Side-chain substitutions in a nanobody against a Hymenobacter nucleotidyl transferase domain

A helical phenylalanine, surrounded in the starting model by nanobody side chains, is the most distinctive residue of this site. The target is a polymerase nucleotidyl transferase domain-containing protein from Hymenobacter, possibly a single domain of it. All structures and binding effects described here are computed, and none is measured.

Target sequence: MQQLPLSLDYVRQVVAEYFADKPVKKVQVFGSYARGEATAESDLDLLLEMEHPVGFAFFDYARNLEERLGLKVDVGTGVSEYIMRYIQRDLKTIYERAQRQAA

Starting nanobody: QVQLVESGGGSVQAGGSLRLSCAASGNTSNIYMMGWFRQAPGKEREGVAALRVRDGVTYYADSVKGRFTVSLDNAKNTVYLQMNSLKPEDTALYYCAALVEPERYRKYALMFSVYWGQGTQVTVSA

The two are predicted to dock like this:
């Protein structure tokens, strides 16, 4: 069992392994984990860039990450420009799918 | 915070029916989607059915389409799963789940916390 707060390197490893076979293009962290201010009680805030809207699979993303990481994970698919102005400085990409070459 | 309580599980013969209920309480005004998941022994938890609260759009696993129906009573903050034509393969612990928009982001972001119930057992005998 990993000690809280988690390191971003560990979060990056778990997220990359989990999303490698999912229709998710990019995962970014923001909030206290991104700012290096996380405590043992901090939630992990993730922003996902999805390939397609996925019905109830979205519940699975949050649940599986919470099980693997051992902490509360808030998962999102979008923010307004208004919110983006407040978080953009803190955003860190922790997973991005390599673009496929044209066949 | 949202609390979810499932009920309606039990034992039934193959071909029978059961109706599960999941009552949501707490800060329920920000619920975006509610759904049902199940986990059989030795298997991964899988999605069964879900409903988006704002417009009633429903989602079903292929294995339950035509047999299961998810519905919502907004006045009671309760989601239902009507399970008809039950098969032994439907035997599992059934969980209710909710996607809830955190108050700090609600109108400015599509961000969700997920909440789970404790589960209700469904057993279908041959």
């Amino acid at each position: 069992m990993q000690q809280l707060p988690l390191s971003l390197d560990y979060v990056r490893q778990v997220v990359a392994e989990y999303f490698a076979d999912k229709p998710v293009k990019k995962v970014q962290v923001f909030g206290s984990y991104a700012r290096g201010e996380a405590t043992a009680e901090s939630d992990l805030d993730l922003l996902l860039e999805m390939e397609h809207p996925v019905g109830f699979a979205f519940f699975d993303y949050a649940r599986n990450l919470e099980e693997r990481l051992g902490l509360k994970v808030d998962v999102g698919t979008g923010v307004s420009e208004y919110i983006m102005r407040y978080i953009q400085r803190d955003l860190k990409t922790i997973y991005e799918r390599a673009q496929r070459q044209a066949a | 915070q949202v609390q979810l309580v499932e009920s309606g599980g039990g034992s039934v013969q193959a071909g029978g029916s059961l109706r599960l209920s999941c009552a949501a309480s707490g800060n329920t005004s920000n619920i975006y989607m509610m759904g049902w998941f199940r986990q059989a022994p030795g298997k991964e938890r899988e999605g069964v059915a879900a409903l988006r609260v704002r417009d009633g759009v429903t989602y079903y696993a292929d294995s339950v389409k035509g047999r299961f129906t998810v519905s919502l009573d907004n006045a009671k903050n309760t989601v239902y799963l009507q399970m008809n034509s039950l098969k032994p393969e439907d035997t599992a612990l059934y969980y209710c789940a909710a996607l809830v928009e955190p108050e700090r982001y609600r109108k400015y972001a599509l961000m969700f916390s997920v909440y789970w119930g404790q589960g209700t057992q469904v057993t279908v005998s041959a």

Numbering is sequential along each chain and follows no antibody scheme. The phenylalanine is target F59, and the binder meets it with M33, F37, A97, L99 and W116. The binder's CDR3 also follows the target strand from V73 to V79, near the acidic D43, D45 and D74. Each step substitutes binder residues in the incumbent, the best design up to that point, and is compared with it.

(1) The substitutions are Y to F at position 59 in CDR2, where the tyrosine lies against target G55 and F56, and A to P at position 98 in CDR3, which grazes target F59. The predicted effect is strongly negative, and the starting design stays. No reliable pose emerges, so there are no contacts to interpret. Proline may distort the strand leading into CDR3, but its effect cannot be separated from the loss of the tyrosine hydroxyl.

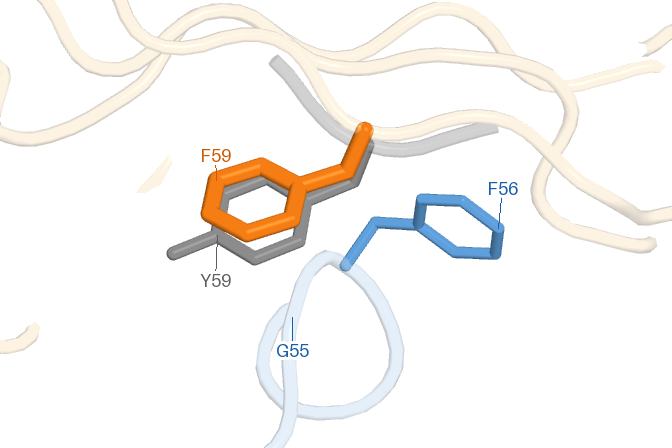
Y to F at position 59, laid onto the earlier pose beside target G55 and F56, with the old side chain gray, the new one orange and target residues blue. In every panel, a dashed line is a polar contact in that particular model; the text follows the consensus of the predictions, so the two can differ.

(2) Y to I at position 59 replaces the same ring, while S to Y at position 113 in CDR3 replaces a hydrogen-bond partner of target D74. The variant scores far below the incumbent and is dropped. Its placement is uncertain. A tyrosine may fit poorly among the charged groups around D74, although either substitution could be responsible.

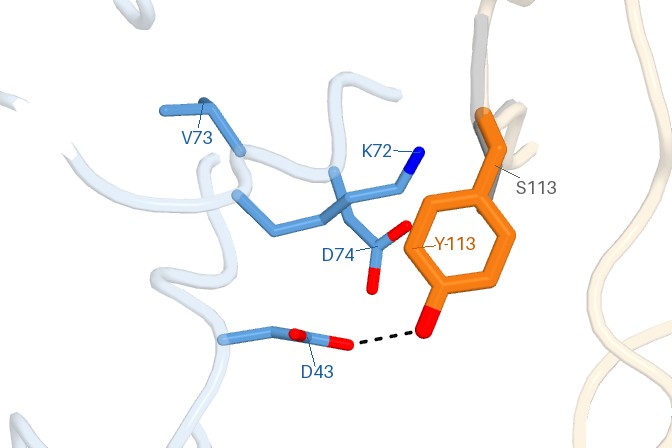
S to Y at position 113, with target D43, K72, V73 and D74.

(3) Within CDR3, Y to M at position 105 changes a ring resting on target F30, and S to D at position 113 changes the serine bonded to target D74. Predicted affinity decreases sharply, leaving the incumbent in place. Again no dependable complex forms. Repulsion between the new aspartate and D74 is a plausible contributor.

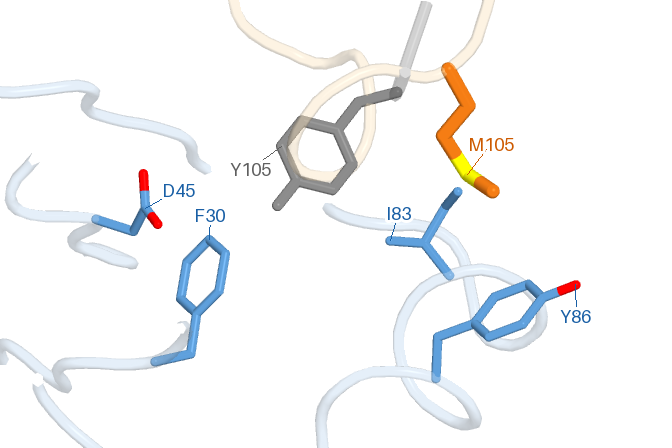
Y to M at position 105, with target F30, D45, I83 and Y86.

(4) This step combines M to F at position 34 in CDR1 with Y to F at position 108, A to G at position 109 and M to I at position 111 in CDR3. On the target, the old residues respectively graze F59; hydrogen-bond to S80 and contact Y82 and I83; rest on V79; and cover F30 and D74 through G76. The variant outperforms the incumbent in silico, and all its substitutions carry forward. Binder F108 gives up the S80 bonds but extends its packing to target Y86, and I111 keeps target F30 and G76. F34 remains peripheral, and G109 has no steady partner. Binder Y115 gains target K72, while A50 and Y59 leave target F56. The more hydrophobic ring and the branched side chain may suit these nonpolar surfaces, but neither is tested alone.

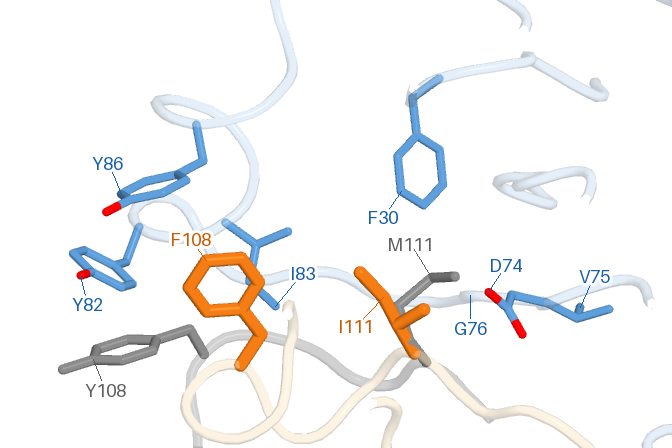
M to I at position 111 and Y to F at position 108, with target F30, D74, V75, G76, Y82, I83 and Y86.

(5) M to R at position 33 alters a CDR1 contact with target F59, and E to I at position 101 alters a CDR3 residue with no steady partner. The predicted effect is positive, making this the incumbent. R33 still lies against F59, and I101 stays out of contact. Binder Y59 returns to target F56, and L110 regains a backbone hydrogen bond to target G78. Arginine can pack well against an aromatic ring, and both substitutions make the binder more positive opposite an acidic patch; either feature might help.

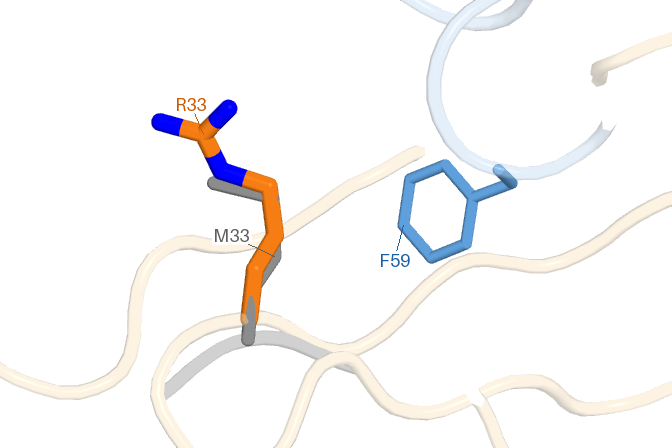
M to R at position 33, with target F59.

(6) The substitutions are A to R at position 97, which touches target F59, and L to A at position 110, whose backbone pairs with target T77 and G78. This design scores far below the incumbent and is set aside. It has no trustworthy pose. Arginine may be too large for the space beside F59, or the leucine may help to shape CDR3.

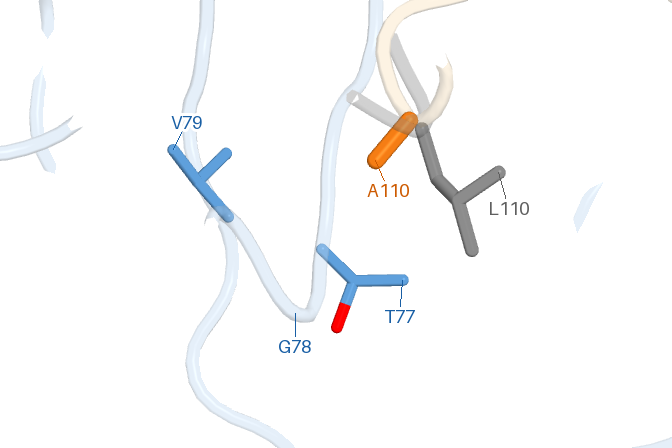
L to A at position 110, with target T77, G78 and V79.

(7) R to Q at position 33 changes the residue on target F59, and I to M at position 111 restores methionine where isoleucine now contacts target F30, G76 and V79. Predicted affinity decreases steeply, so R33 and I111 stay. Q33 still touches F59, while M111 trades V79 for D74 and V75. Binder A50 and V114 even gain packing, on target F56 and F59 respectively. The contacts do not explain a loss this large, though it is consistent with a preference for arginine, isoleucine or both.

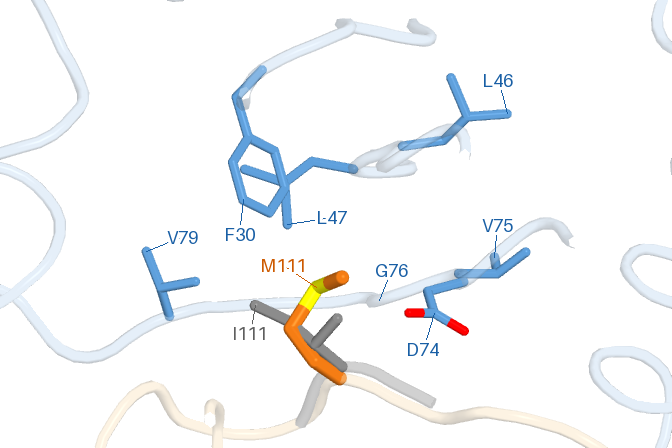
I to M at position 111, with target F30, L46, L47, D74, V75, G76 and V79.

(8) R to P at position 104 replaces a CDR3 residue that forms salt bridges with target D43, D45 and D74, and G to T at position 109 replaces one that brushes target G78. The variant underperforms badly in silico and is discarded. T109 bonds to the G78 backbone and packs on target V79, and binder F108 recovers a bond to target S80. However, P104 has no steady contact, binder Y105 loses its packing on target D45, and L99 leaves target F58. The lost salt bridges probably outweigh the gains.

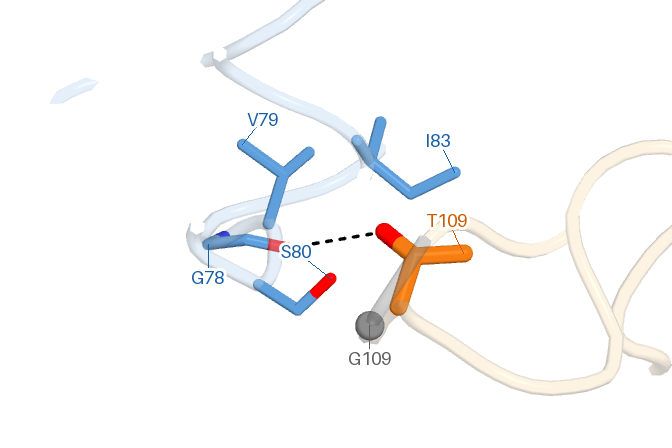
G to T at position 109, with target G78, V79, S80 and I83.

(9) Here Y to N at position 105 accompanies S to A at position 113. The tyrosine packs on target F30 and D45 and hydrogen-bonds to D45, while the serine bonds to target D74. The predicted effect is strongly negative, and the incumbent holds. Neither new residue keeps a steady contact, and binder Y115 comes away from target K72. Asparagine seems too short to replace the ring, and alanine has no hydroxyl to offer D74.

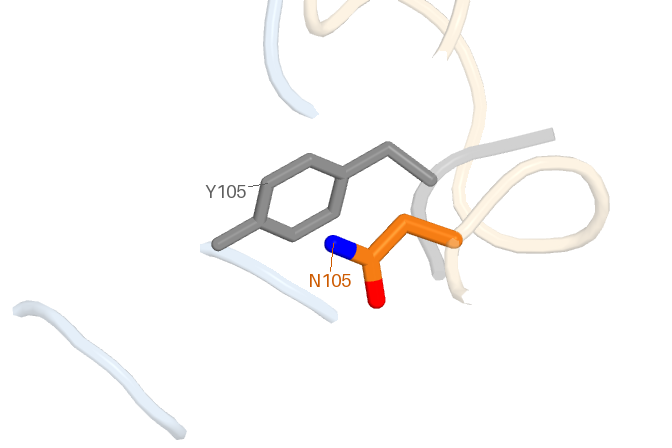
Y to N at position 105, with the old binder laid onto the new pose and no target residue near enough to draw.

(10) Y to Q at position 59 changes the ring on target G55 and F56. V to P at position 114 changes a CDR3 residue that packs on target A62 and makes a backbone hydrogen bond with K72. The variant scores about level with the incumbent, which is retained. Q59 keeps F56, and P114 preserves the valine's contacts. Binder R45 gains a salt bridge with target D60, and A50 gains target F56. Both positions appear to allow some variation, unless opposing effects cancel.

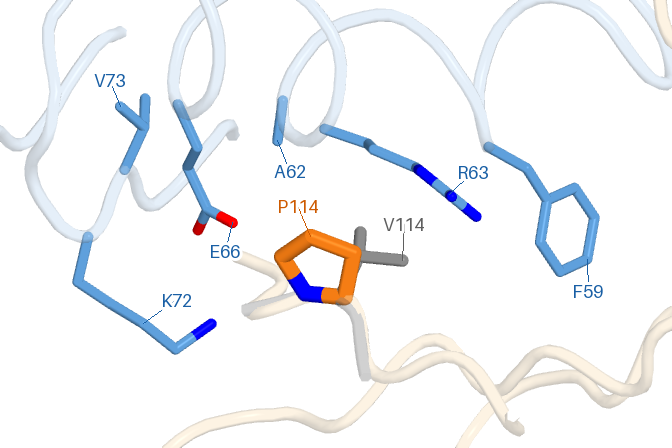
V to P at position 114, with target F59, A62, R63, E66, K72 and V73.

(11) CDR3 receives L to Y at position 99, P to R at position 102, Y to F at position 105 and S to N at position 113. The leucine contacts target F58 and F59, the proline grazes target D74, the tyrosine engages target F30 and D45, and the serine bonds to D74. Predicted affinity decreases greatly, and nothing carries forward. With no credible pose, the cause is unresolved. Crowding at position 99 and loss of the hydroxyl at position 105 are both candidates.

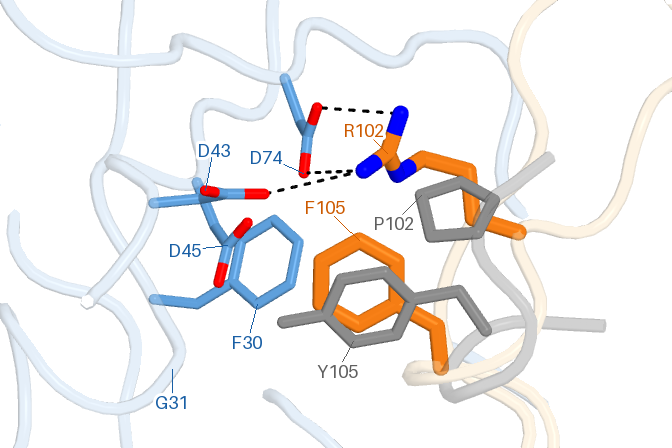
Y to F at position 105 and P to R at position 102, with target F30, G31, D43, D45 and D74.

(12) Y to S at position 59 and Y to E at position 105 replace the rings on target G55 and F56 and on target F30 and D45, respectively. The result scores far below the incumbent, so both tyrosines remain. S59 scarcely reaches F56, and E105 brings a negative charge close to D45. Exchanging packing and a hydrogen bond for repulsion is the likely main cost.

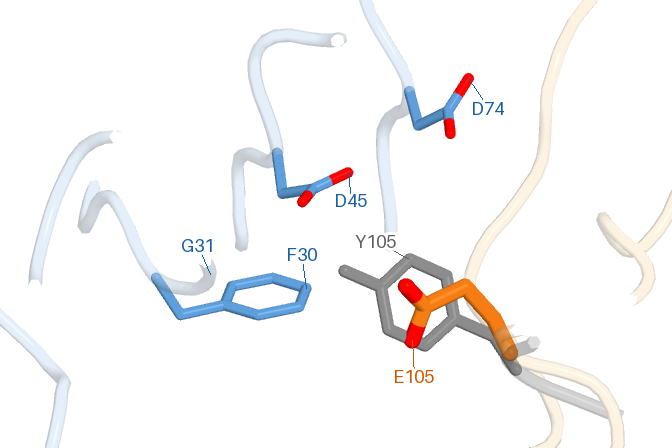
Y to E at position 105, with target F30, G31, D45 and D74.

(13) The substitutions are R to K at position 104, F to L at position 108, G to A at position 109 and I to V at position 111. On the target, the old residues respectively bridge D43, D45 and D74; pack on I83 and I87; brush G78; and contact F30, G76 and V79. The predicted effect is negative, and the incumbent is kept. K104 bridges only D45, L108 holds only I83, V111 trades V79 for D74, and A109 makes just glancing contact. These conservative changes apparently preserve the chemistry while losing reach.

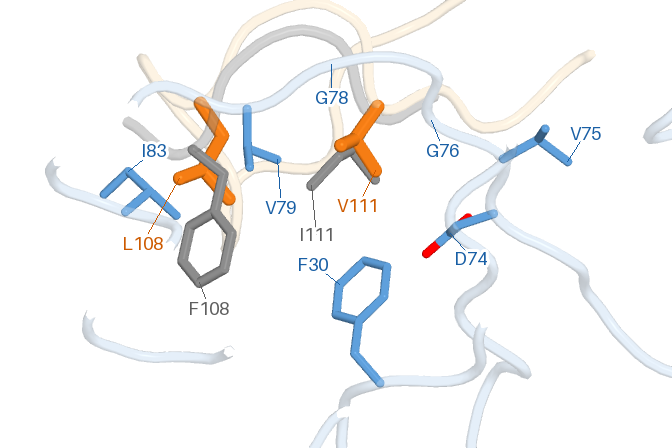
I to V at position 111 and F to L at position 108, with target F30, D74, V75, G76, G78, V79 and I83.

(14) L to N at position 110 alters the residue paired with the backbone of target T77 and G78, and I to H at position 111 alters the one on target F30, G76 and V79. The variant underperforms by a wide margin in silico and is not kept. N110 retains only the T77 bond. H111 loses V79 but packs on F30, D45 and D74 through G76, with hydrogen bonds to D45 and the G76 backbone. These additions may not repay the burial of polar groups and the weakened strand pairing.

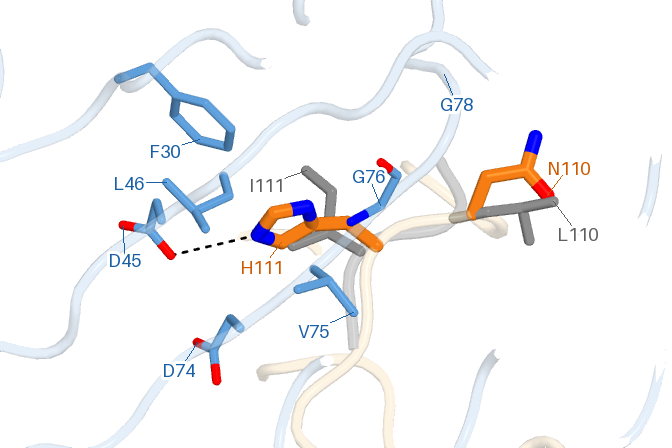
I to H at position 111 and L to N at position 110, with target F30, D45, L46, D74, V75, G76 and G78.

(15) A to I at position 50 enlarges a CDR2 residue that skims target F56. F to G at position 112 removes a CDR3 side chain that packs on target F58, at a position whose backbone pairs with target V75. Predicted affinity decreases markedly, and the incumbent stands. I50 reaches target G55, F56 and F59, and binder F108 gains target Y86. G112 keeps the backbone bond but loses F58, while binder R33 leaves F59 and L110 loses target G78. A cavity where the ring sat is a likely cause, though I50 may also displace R33.

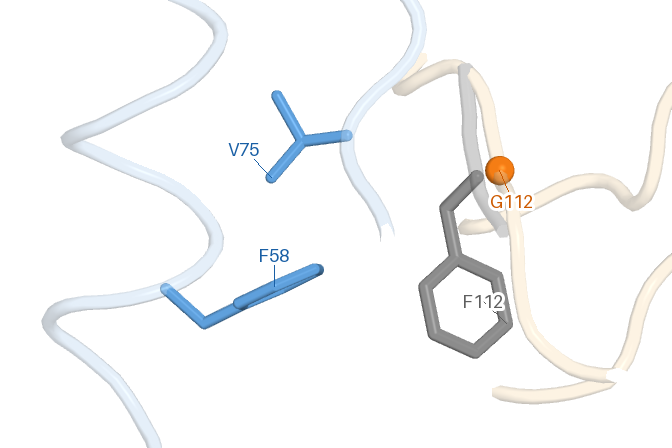
F to G at position 112, with target F58 and V75.

(16) R to N at position 104 replaces the partner of target D43, D45 and D74, and L to T at position 110 replaces the residue paired with target T77 and G78. The predicted effect is strongly negative, so neither is adopted. N104 has no steady contact, and T110 adds a bond to the T77 backbone but loses G78. As in step 8, leaving the aspartates without their arginine probably accounts for much of the loss.

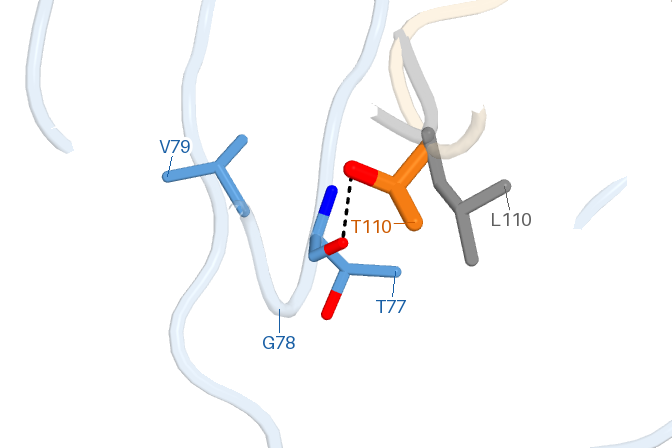
L to T at position 110, with target T77, G78 and V79.

(17) K to D at position 107 changes a CDR3 residue that grazes target I83, and S to R at position 113 changes the serine bonded to target D74. The variant scores above the incumbent and replaces it. D107 remains peripheral. R113 forms salt bridges with target D43 and D74, bonds to the V73 backbone and packs against K72 despite their like charges. Binder V114 and Y115 lose their contacts with K72. Arginine offers a positive charge that the other residues tried here lack, which is the probable benefit, although D107 is not tested separately.

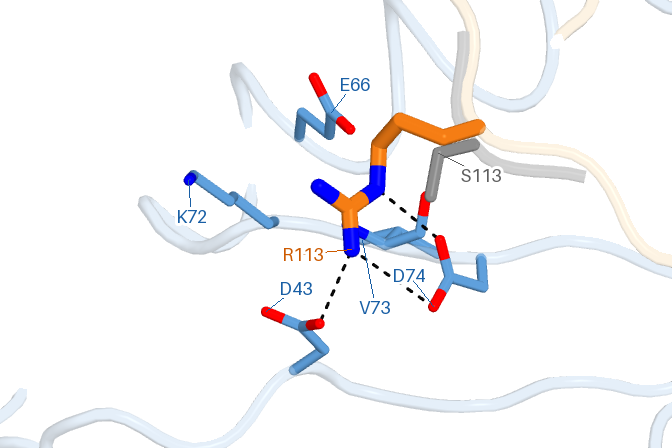
S to R at position 113, with target D43, E66, K72, V73 and D74.

The design from step 17 is the best overall, combining the substitutions of steps 4, 5 and 17. It scores far above the starting nanobody, and its interface is predicted with confidence.

Final nanobody: QVQLVESGGGSVQAGGSLRLSCAASGNTSNIYRFGWFRQAPGKEREGVAALRVRDGVTYYADSVKGRFTVSLDNAKNTVYLQMNSLKPEDTALYYCAALVIPERYRDFGLIFRVYWGQGTQVTVSA

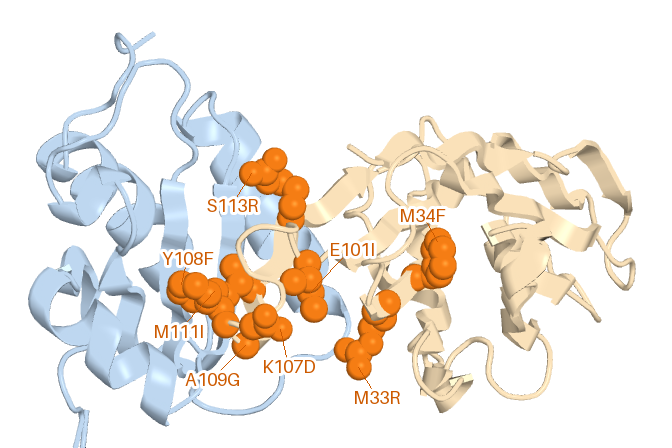
The whole final complex, with the target pale blue, the binder pale orange and side chains that differ from the start as orange spheres.

The predictions favor a binder that covers the target's aromatic helix while pairing with its strand and answering its acidic patch, although no step isolates a single substitution. Target F56, F58 and F59 are met by binder R33, F37, Y59, L99, F112 and W116, with a small alanine at position 97. Backbone bonds from binder positions 110 and 112 hold target V75, T77 and G78, and the favored side chains along this stretch are hydrophobic: leucine at 110, isoleucine at 111 against target F30 and V79, and phenylalanine at 108 against target I83. For target D43, D45 and D74, the models prefer arginines at binder positions 104 and 113, with a tyrosine at 105 that both packs and donates a hydrogen bond. They disfavor designs that place acidic residues against this patch, shorten the side chain at 104 or 105, put polar residues at 110 and 111, or remove the ring at 112.